# Mutating a minibinder against ATP synthase subunit delta

The target was ATP synthase subunit delta from Bacillota.

Target sequence: MTGVADNYAKVLMDMNIAPEKVDDMRALLTNEMVYEALANPFVSRPNKHSVIEKLFPEAVWNFVKVMSDNGDIVLAEDMFQTYDQLALDAKNVARATFTYVTKPDDAQVEKLKKLICRQYGKDGVELTLQEDPSLVGGFILAVGDSVLDKSIRTAILKMQRHFAVR

Starting binder: MLEIIKIVFKIVPENDPNEEPDFSLEERLRRKLALLEIVRKFAIRYYRAHPGDPEARELLRRVEAFHRPLVETIERVAAAN

Predicted structure:
């Protein structure tokens, strides 16, 4: 369903528009009056184009006109979600969650970030720290879709399953 | 919000309905009215949210003064068919 939105996002990224201009476009497309003017099929095409030219930065005029002319303004929210993900990928930054029992200190966090960067070939990490005492000990590290569960909870469950099969 | 309403309102009289050659004159006028109806909707909402604001009152007055003749023109064109 969002394949069209994904394609718009890729085009927008390829246009290499200054981030503040993209932010201006995002704010205008979430304004209820502007959204209604551009999405409403009964508003004439010349009027839609004039709204765009009067309110939007010139760098995005053609992009927004194409979305409006194709009736795809409704996809704007999904498109920006994909655009934001593409921007993170372009920075070569990993997104990770570290779940723990004992909170790591700042030095441990920096070591973890360096390890993640080296292991996954990334230049940086957006790391979220999360406490979960039910792990009993150890940790769970999620990087993108990859999960490394080194918790004591899981080790116990694996031993119980192994011996129960016997 | 008030400034966006003012900017969009200025567009309504500036655009030539003949720029959509695939539509009849009546249909072109109704499509022009569609934008004005959106302007009117948000001008009314803004005025009700800011009843003491003289700019909101004046904006609504100007929008209504433009809206009435456009509707009357469309009715005359429709009756001529």
């Amino acid at each position: 369903m969002t394949g069209v939105a994904d394609n718009y996002a890729k085009v927008l990224m390829d246009m290499n528009i200054a981030p503040e201009k993209v932010d201006d476009m995002r704010a205008l497309l979430t304004n209820e009056m502007v959204y209604e003017a551009l999405a409403n099929p009964f508003v004439s095409r010349p009027n839609k184009h004039s709204v765009i030219e009067k309110l939007f930065p010139e760098a995005v005029w053609n992009f927004v006109k194409v979305m409006s002319d194709n009736g795809d303004i409704v996809l704007a929210e999904d498109m920006f979600q994909t655009y934001d993900q593409l921007a993170l990928d372009a920075k070569n930054v990993a997104r990770a969650t570290f779940t723990y029992v004992t909170k790591p200190d700042d030095a441990q966090v920096e070591k973890l970030k360096k390890l993640i960067c080296r292991q996954y070939g990334k230049d940086g990490v957006e790391l979220t720290l999360q406490e979960d005492p039910s792990l009993v000990g150890g940790f769970i590290l999620a990087v993108g879709d990859s999960v490394l569960d080194k918790s004591i909870r899981t080790a116990i469950l694996k031993m119980q399953r192994h011996f129960a099969v016997r | 919000m008030l400034e966006i309403i003012k900017i969009v309102f200025k567009i309504v009289p500036e655009n030539d309905p003949n720029e959509e050659p695939d539509f009849s004159l009546e249909e072109r006028l109704r499509r022009k009215l569609a934008l004005l109806e959106i302007v009117r909707k948000f001008a009314i909402r803004y005025y009700r949210a800011h009843p003491g604001d003289p700019e909101a009152r004046e904006l609504l007055r100007r929008v209504e003064a433009f809206h009435r003749p456009l509707v009357e023109t469309i009715e005359r064109v429709a009756a001529a068919n």

All structures and binding outcomes here were computed, and none was tested experimentally.

## 1. E14Q, N15S and A34G

In the starting binder, the first parent, Glu14 formed a salt bridge with target Lys54, loop residue Asn15 hydrogen-bonded to target Asn47 and Ser50, and Ala34 rested against target Phe42 and Val43. In simulations, the variant was predicted to bind less favorably than the parent. Gln14 lost the bridge, Ser15 bonded only to target Asn47, and Gly34 made little contact. Each loss may have contributed.

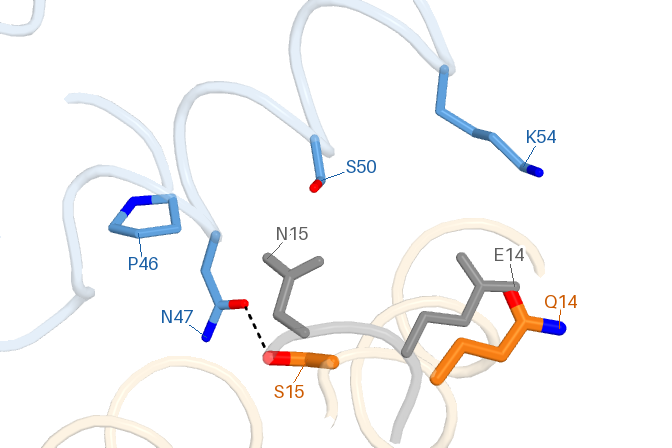
N15S and E14Q near target Pro46, Asn47, Ser50 and Lys54, with old side chains gray, new ones orange and target residues blue. Only one of the repeated predictions is pictured each time, with dashes for its possible hydrogen bonds; some don't hold up in repeat predictions, and the text doesn't count them.

## 2. V8L, E20G and K41M

Binder Val8 touched target Met33, loop residue Glu20 hydrogen-bonded to target Ser44, and Lys41 paired with target Glu36. The predicted verdict was a large loss. Leu8 additionally reached target Val51, but Gly20 and Met41 made no lasting contact. The lost polar interactions probably outweighed the extra packing.

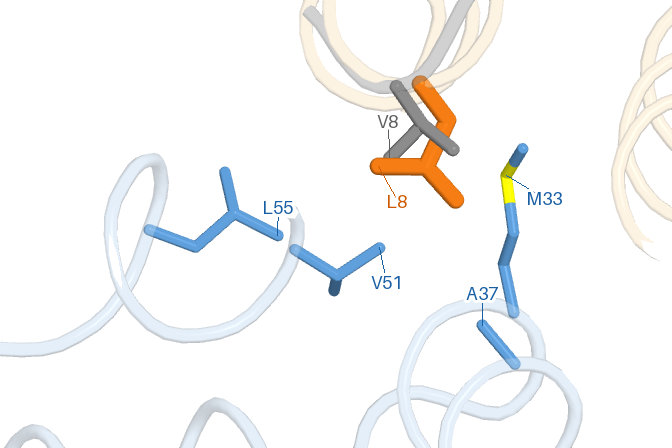
V8L beside target Met33, Ala37, Val51 and Leu55.

## 3. N15D, K32N and K41N

Binder Asn15 bonded to target Asn47 and Ser50, Lys32 grazed target Asn47, and Lys41 bridged to target Glu36. Introduced into the parent, these mutations produced a large loss in predicted binding. No reliable complex emerged. Aspartate lacks asparagine's hydrogen-bond donor and Asn41 lacks a charge, either of which might have mattered.

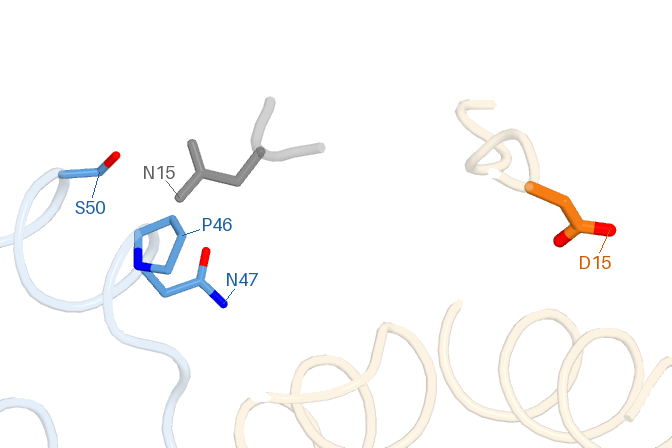
N15D laid onto the parent's pose, near target Pro46, Asn47 and Ser50.

## 4. E20D and R45M

Binder Glu20 lay against target Ser44 and Pro46, while binder Arg45, in helix 2, paired with target Glu32. Per the model, the mutations probably impaired recognition. Asp20 disengaged, Met45 only brushed target Glu32, and binder Asn15 lost its bond to target Ser50. Aspartate may have been too short, and methionine could not form a salt bridge.

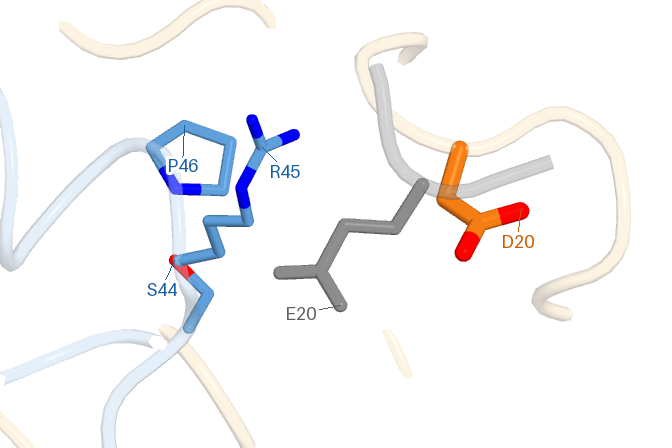
E20D beside target Ser44, Arg45 and Pro46.

## 5. I4L and A65E

Binder Ile4, in helix 1, only skimmed target Asn31, Met33, Val34 and Leu55; Ala65, in helix 3, had no stable partner. In simulations, the variant was predicted to bind more favorably, and it became the parent. Leu4 settled against target Met33, Val34 and Leu55, while Glu65 stayed unengaged. Leucine's shape plausibly suited this hydrophobic patch, although neither mutation was tested alone.

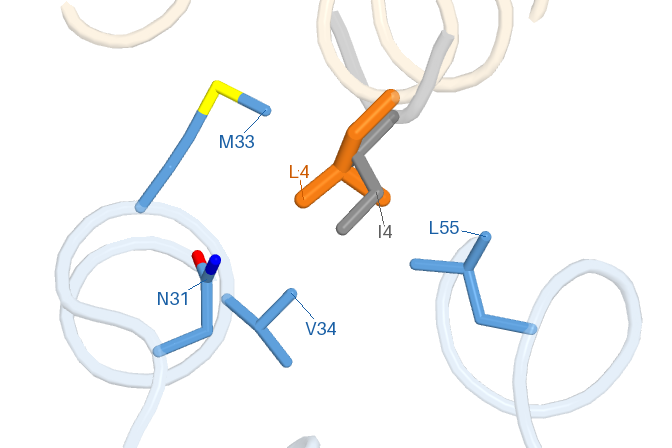
I4L beside target Asn31, Met33, Val34 and Leu55.

## 6. L4I, E20D and F42N

Binder Leu4 occupied that patch, Glu20 now bonded to the backbone of target Arg45, and binder Phe42 covered target Glu32, Met33 and Glu36. The computed verdict was a large loss. The binder could not be placed reliably. Reversing I4L, shortening Glu20 and removing an aromatic ring could each have contributed.

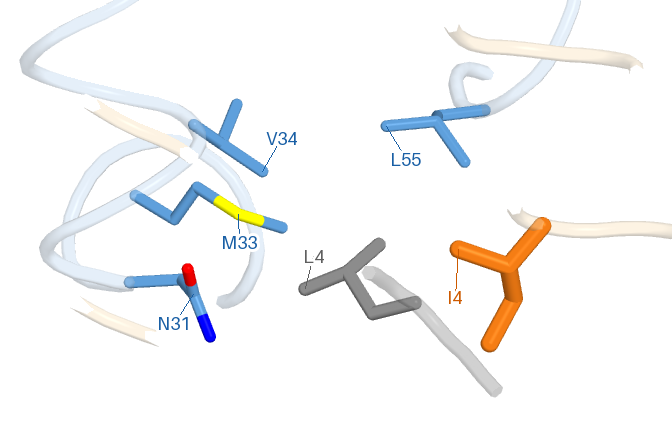
L4I laid onto the parent's pose, near target Asn31, Met33, Val34 and Leu55.

## 7. I5V and K32I

Binder Ile5 leaned on target Met33, and Lys32 lightly touched target Asn47. In the parent, the pair caused a large drop in predicted binding. The binding geometry became uncertain, leaving no contacts to explain the result. Valine offered less packing surface, and isoleucine may have been a poor neighbor for a polar amide.

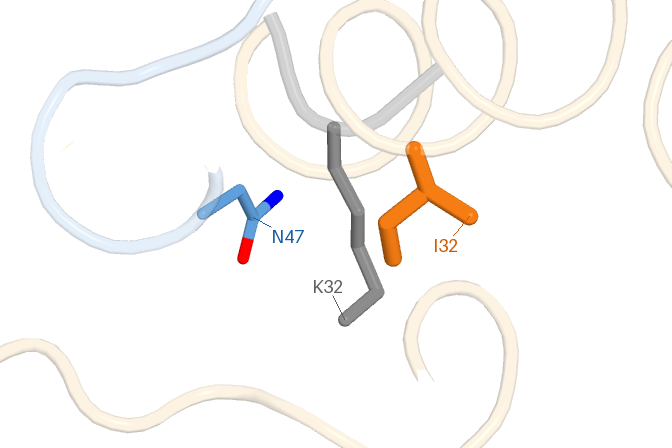
K32I beside target Asn47.

## 8. E14D, A34I and R45Y

Binder Glu14 and Arg45 bridged to target Lys54 and Glu32, respectively, and Ala34 met target Phe42 and Val43. Per the model, the mutations probably impaired recognition severely. Both bridges disappeared, a likely cause. Ile34 kept alanine's partners, though its bulk may have disturbed binder Glu20 and Arg31, which each lost a contact.

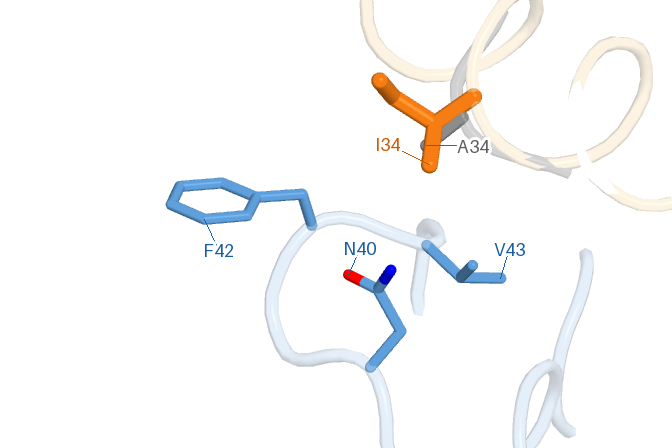
A34I beside target Asn40, Phe42 and Val43.

## 9. I11L and L35S

Binder Ile11 sat against target Asn47, Ser50, Val51 and Lys54, and Leu35 against target Val43 and Asn47. In simulations, the variant's predicted binding was far less favorable than the parent's. It found no dependable orientation. Altered branching at position 11 and a small polar residue at 35 may have undermined the central packing.

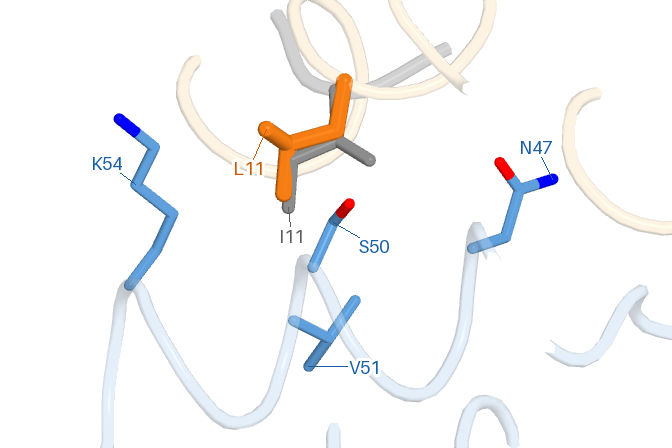
I11L beside target Asn47, Ser50, Val51 and Lys54.

## 10. E20R and L35M

Binder Glu20 engaged target Ser44, Arg45 and Pro46, while Leu35 touched target Val43 and Asn47. The predicted verdict was a large loss. Met35 additionally reached target Ala37, but Arg20 disengaged and binder Asn15 lost its bonds to target Pro46 and Asn47. The charge reversal may have unsettled the binder's loop.

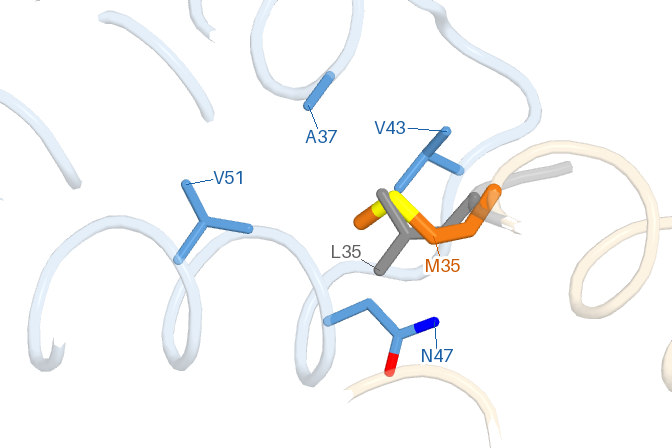
L35M beside target Ala37, Val43, Asn47 and Val51.

## 11. E20Y and F42W

Binder Glu20 held the backbone of target Arg45, and binder Phe42 lay across target Glu32, Met33 and Glu36. Introduced together, the mutations produced a large loss in modelled binding. Tyr20 hydrogen-bonded to the backbone of target Pro41, and Trp42 to target Glu32. However, the binder shifted, and its Ile11 left target Ser50 and Lys54. The larger rings apparently gained contacts at the expense of existing ones.

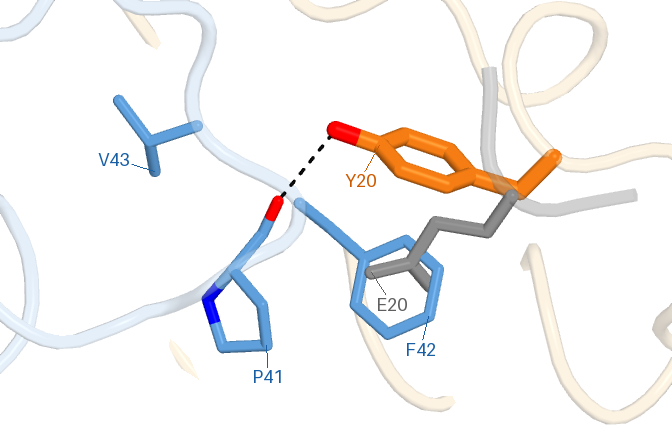
E20Y near target Pro41, Phe42 and Val43, with the parent laid onto the new pose.

## 12. K10Q, I11V and K32H

Binder Lys10 had no lasting partner, Ile11 touched target Asn47, Ser50, Val51 and Lys54, and Lys32 grazed target Asn47. Per the model, the mutations probably enhanced recognition, and this variant became the parent.

Gln10 brushed target Lys54, Val11 kept isoleucine's partners, and His32 hydrogen-bonded to target Asn47. Binder Arg31 also gained bonds to the backbone of target Pro41 and Ser44. These added hydrogen bonds plausibly explained the gain, but no single mutation could be credited.

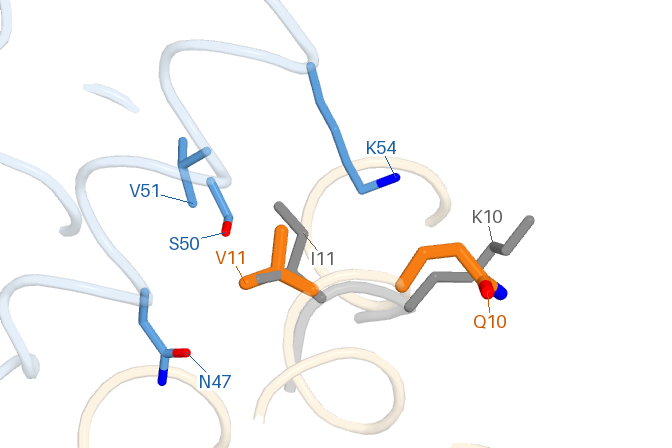
I11V and K10Q beside target Asn47, Ser50, Val51 and Lys54.

## 13. E19Y and R31G

Binder loop residue Glu19 touched target Pro46, and Arg31, in helix 2, bonded to target Pro41 and Ser44. From the simulations, the variant was expected to bind far less favorably than the parent. Tyr19 kept its contact, but Gly31 only skimmed the target, and binder Glu20 lost its bond to the target backbone. Removing arginine seemed the likelier cause.

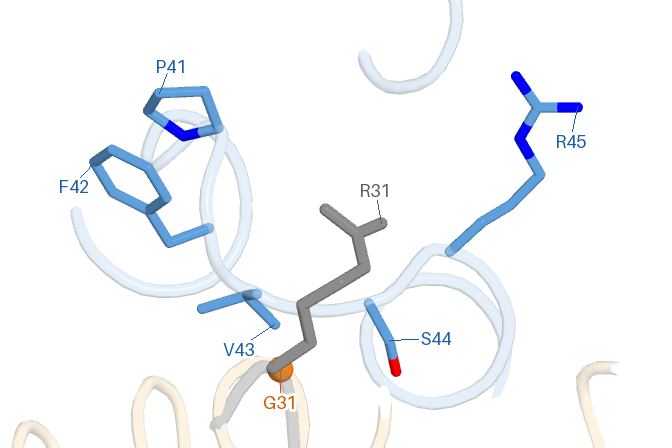
R31G beside target residues Pro41 through Arg45.

## 14. Q10H, R31K and F42V

Binder Gln10 brushed target Lys54, Arg31 held target Pro41 and Ser44, and binder Phe42 covered target Glu32, Met33 and Glu36. The computed verdict was a large loss. No trustworthy arrangement was found. Lysine kept the charge without arginine's hydrogen-bonding geometry, and valine offered less surface than phenylalanine; either may have hurt.

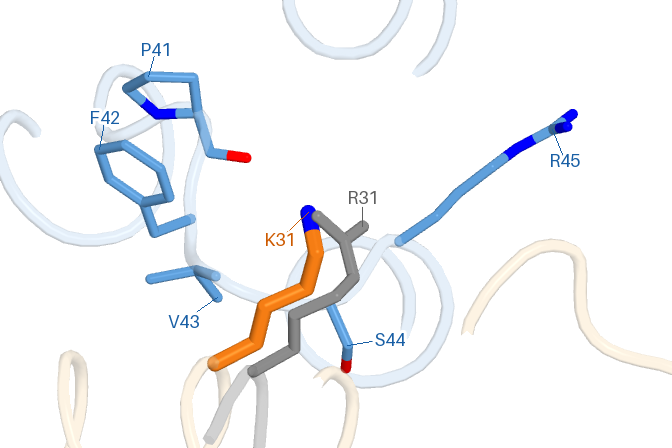
R31K laid onto the parent's pose, near target Pro41 through Arg45.

## 15. L4F and V11A

Binder Leu4 nestled against target Met33, Val34 and Leu55, and Val11 against target Asn47, Ser50, Val51 and Lys54. Introduced into the parent, the mutations reduced predicted binding. Phe4 kept target Leu55 but traded its other partners for target Leu28, while Ala11 scarcely reached the surface. Phenylalanine was perhaps too large and alanine too small.

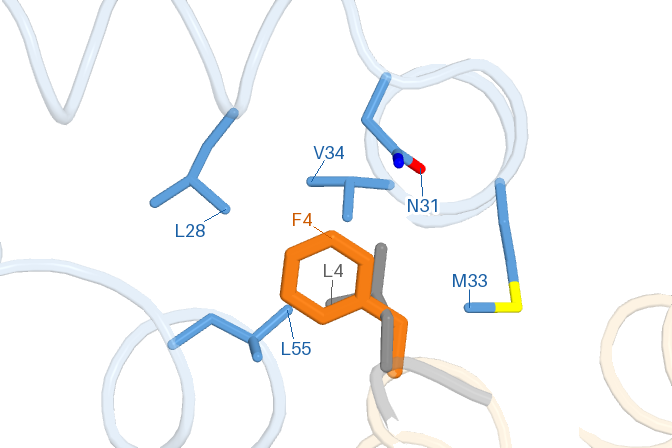
L4F beside target Leu28, Asn31, Met33, Val34 and Leu55.

## 16. V8S and H32T

Binder Val8 contacted target Met33, and His32 bonded to target Asn47. Per the model, the pair probably impaired recognition severely. The binder's placement was unresolved. Serine may have suited the hydrophobic patch poorly, and threonine may have lacked histidine's reach.

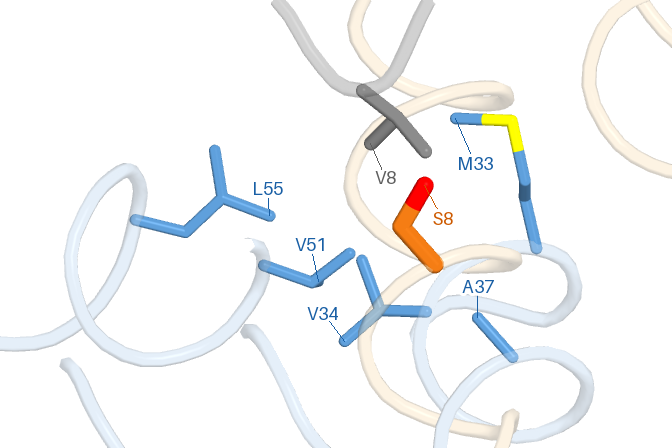
V8S laid onto the parent's pose, near target Met33, Val34, Ala37, Val51 and Leu55.

## 17. I5Y, E14Q and R31T

Binder Ile5 touched target Met33, Glu14 paired with target Lys54, and Arg31 bonded to target Pro41 and Ser44. In simulations, the variant was predicted to bind far less favorably. Tyr5 kept its partner, Gln14 replaced the salt bridge with a hydrogen bond, and Thr31 touched target Ser44 without the backbone bonds. Weaker polar anchoring was a plausible explanation.

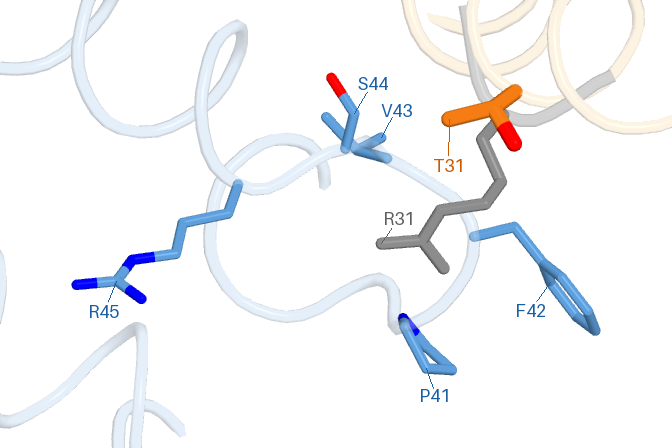
R31T beside target residues Pro41 through Arg45.

## 18. R31Y and R45L

Binder Arg31 gripped the target loop at Pro41 and Ser44, and binder Arg45 bridged to target Glu32. The predicted verdict was a large loss. No convincing complex formed, perhaps because neither replacement could reproduce arginine's polar interactions.

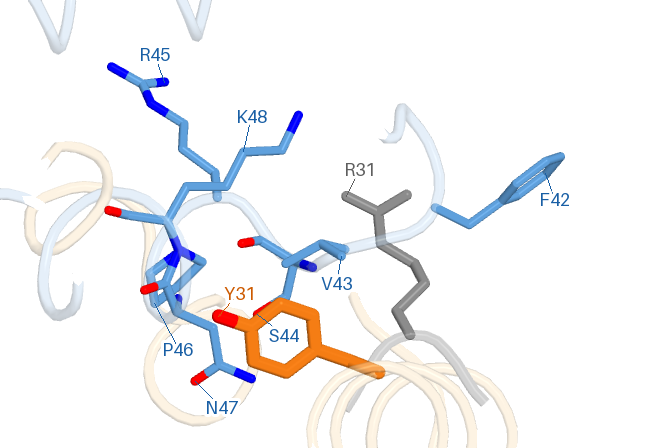
R31Y laid onto the parent's pose, near target Phe42 through Lys48.

## What the predictions favored

The best design was variant 12, which carried I4L, K10Q, I11V, K32H and A65E relative to the start.

Final binder: MLELIKIVFQVVPENDPNEEPDFSLEERLRRHLALLEIVRKFAIRYYRAHPGDPEARELLRRVEEFHRPLVETIERVAAAN

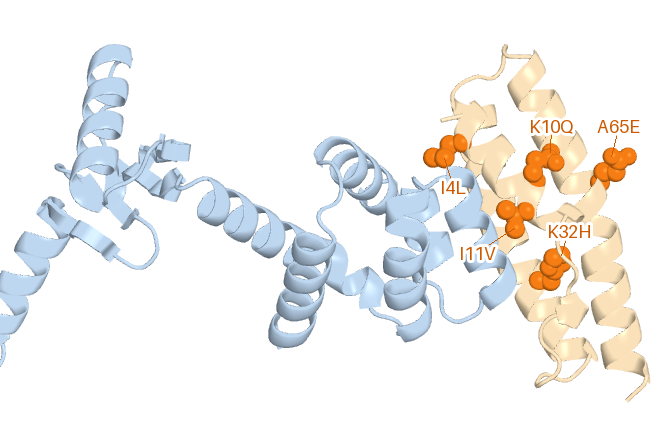
The final complex, with the target pale blue, the binder pale orange and side chains that differ from the start as orange spheres.

Because mutations always came in groups, preferences at single positions remained inferences. Along binder helix 1, the predictions favored medium-sized aliphatic residues (Leu4, Ile5, Ile7, Val8 and Val11) against the target surface around Met33, Val51 and Leu55. On binder helix 2, they favored a small Ala34, a hydrophobic Leu35 and an aromatic Phe42.

Around this packing, they favored hydrogen bonds from binder Asn15 and His32 to target Asn47, and from binder Glu20 and Arg31 to the target backbone between Pro41 and Arg45. Binder Glu14, Lys41 and Arg45 supplied opposite charges for target Lys54, Glu36 and Glu32, respectively.

The predictions argued against removing those salt bridges, putting serine at binder positions 8 or 35, or adding bulk at 4, 34 or 42. They also disfavored every variant that replaced binder Glu20 or Arg31, even with a residue of the same charge.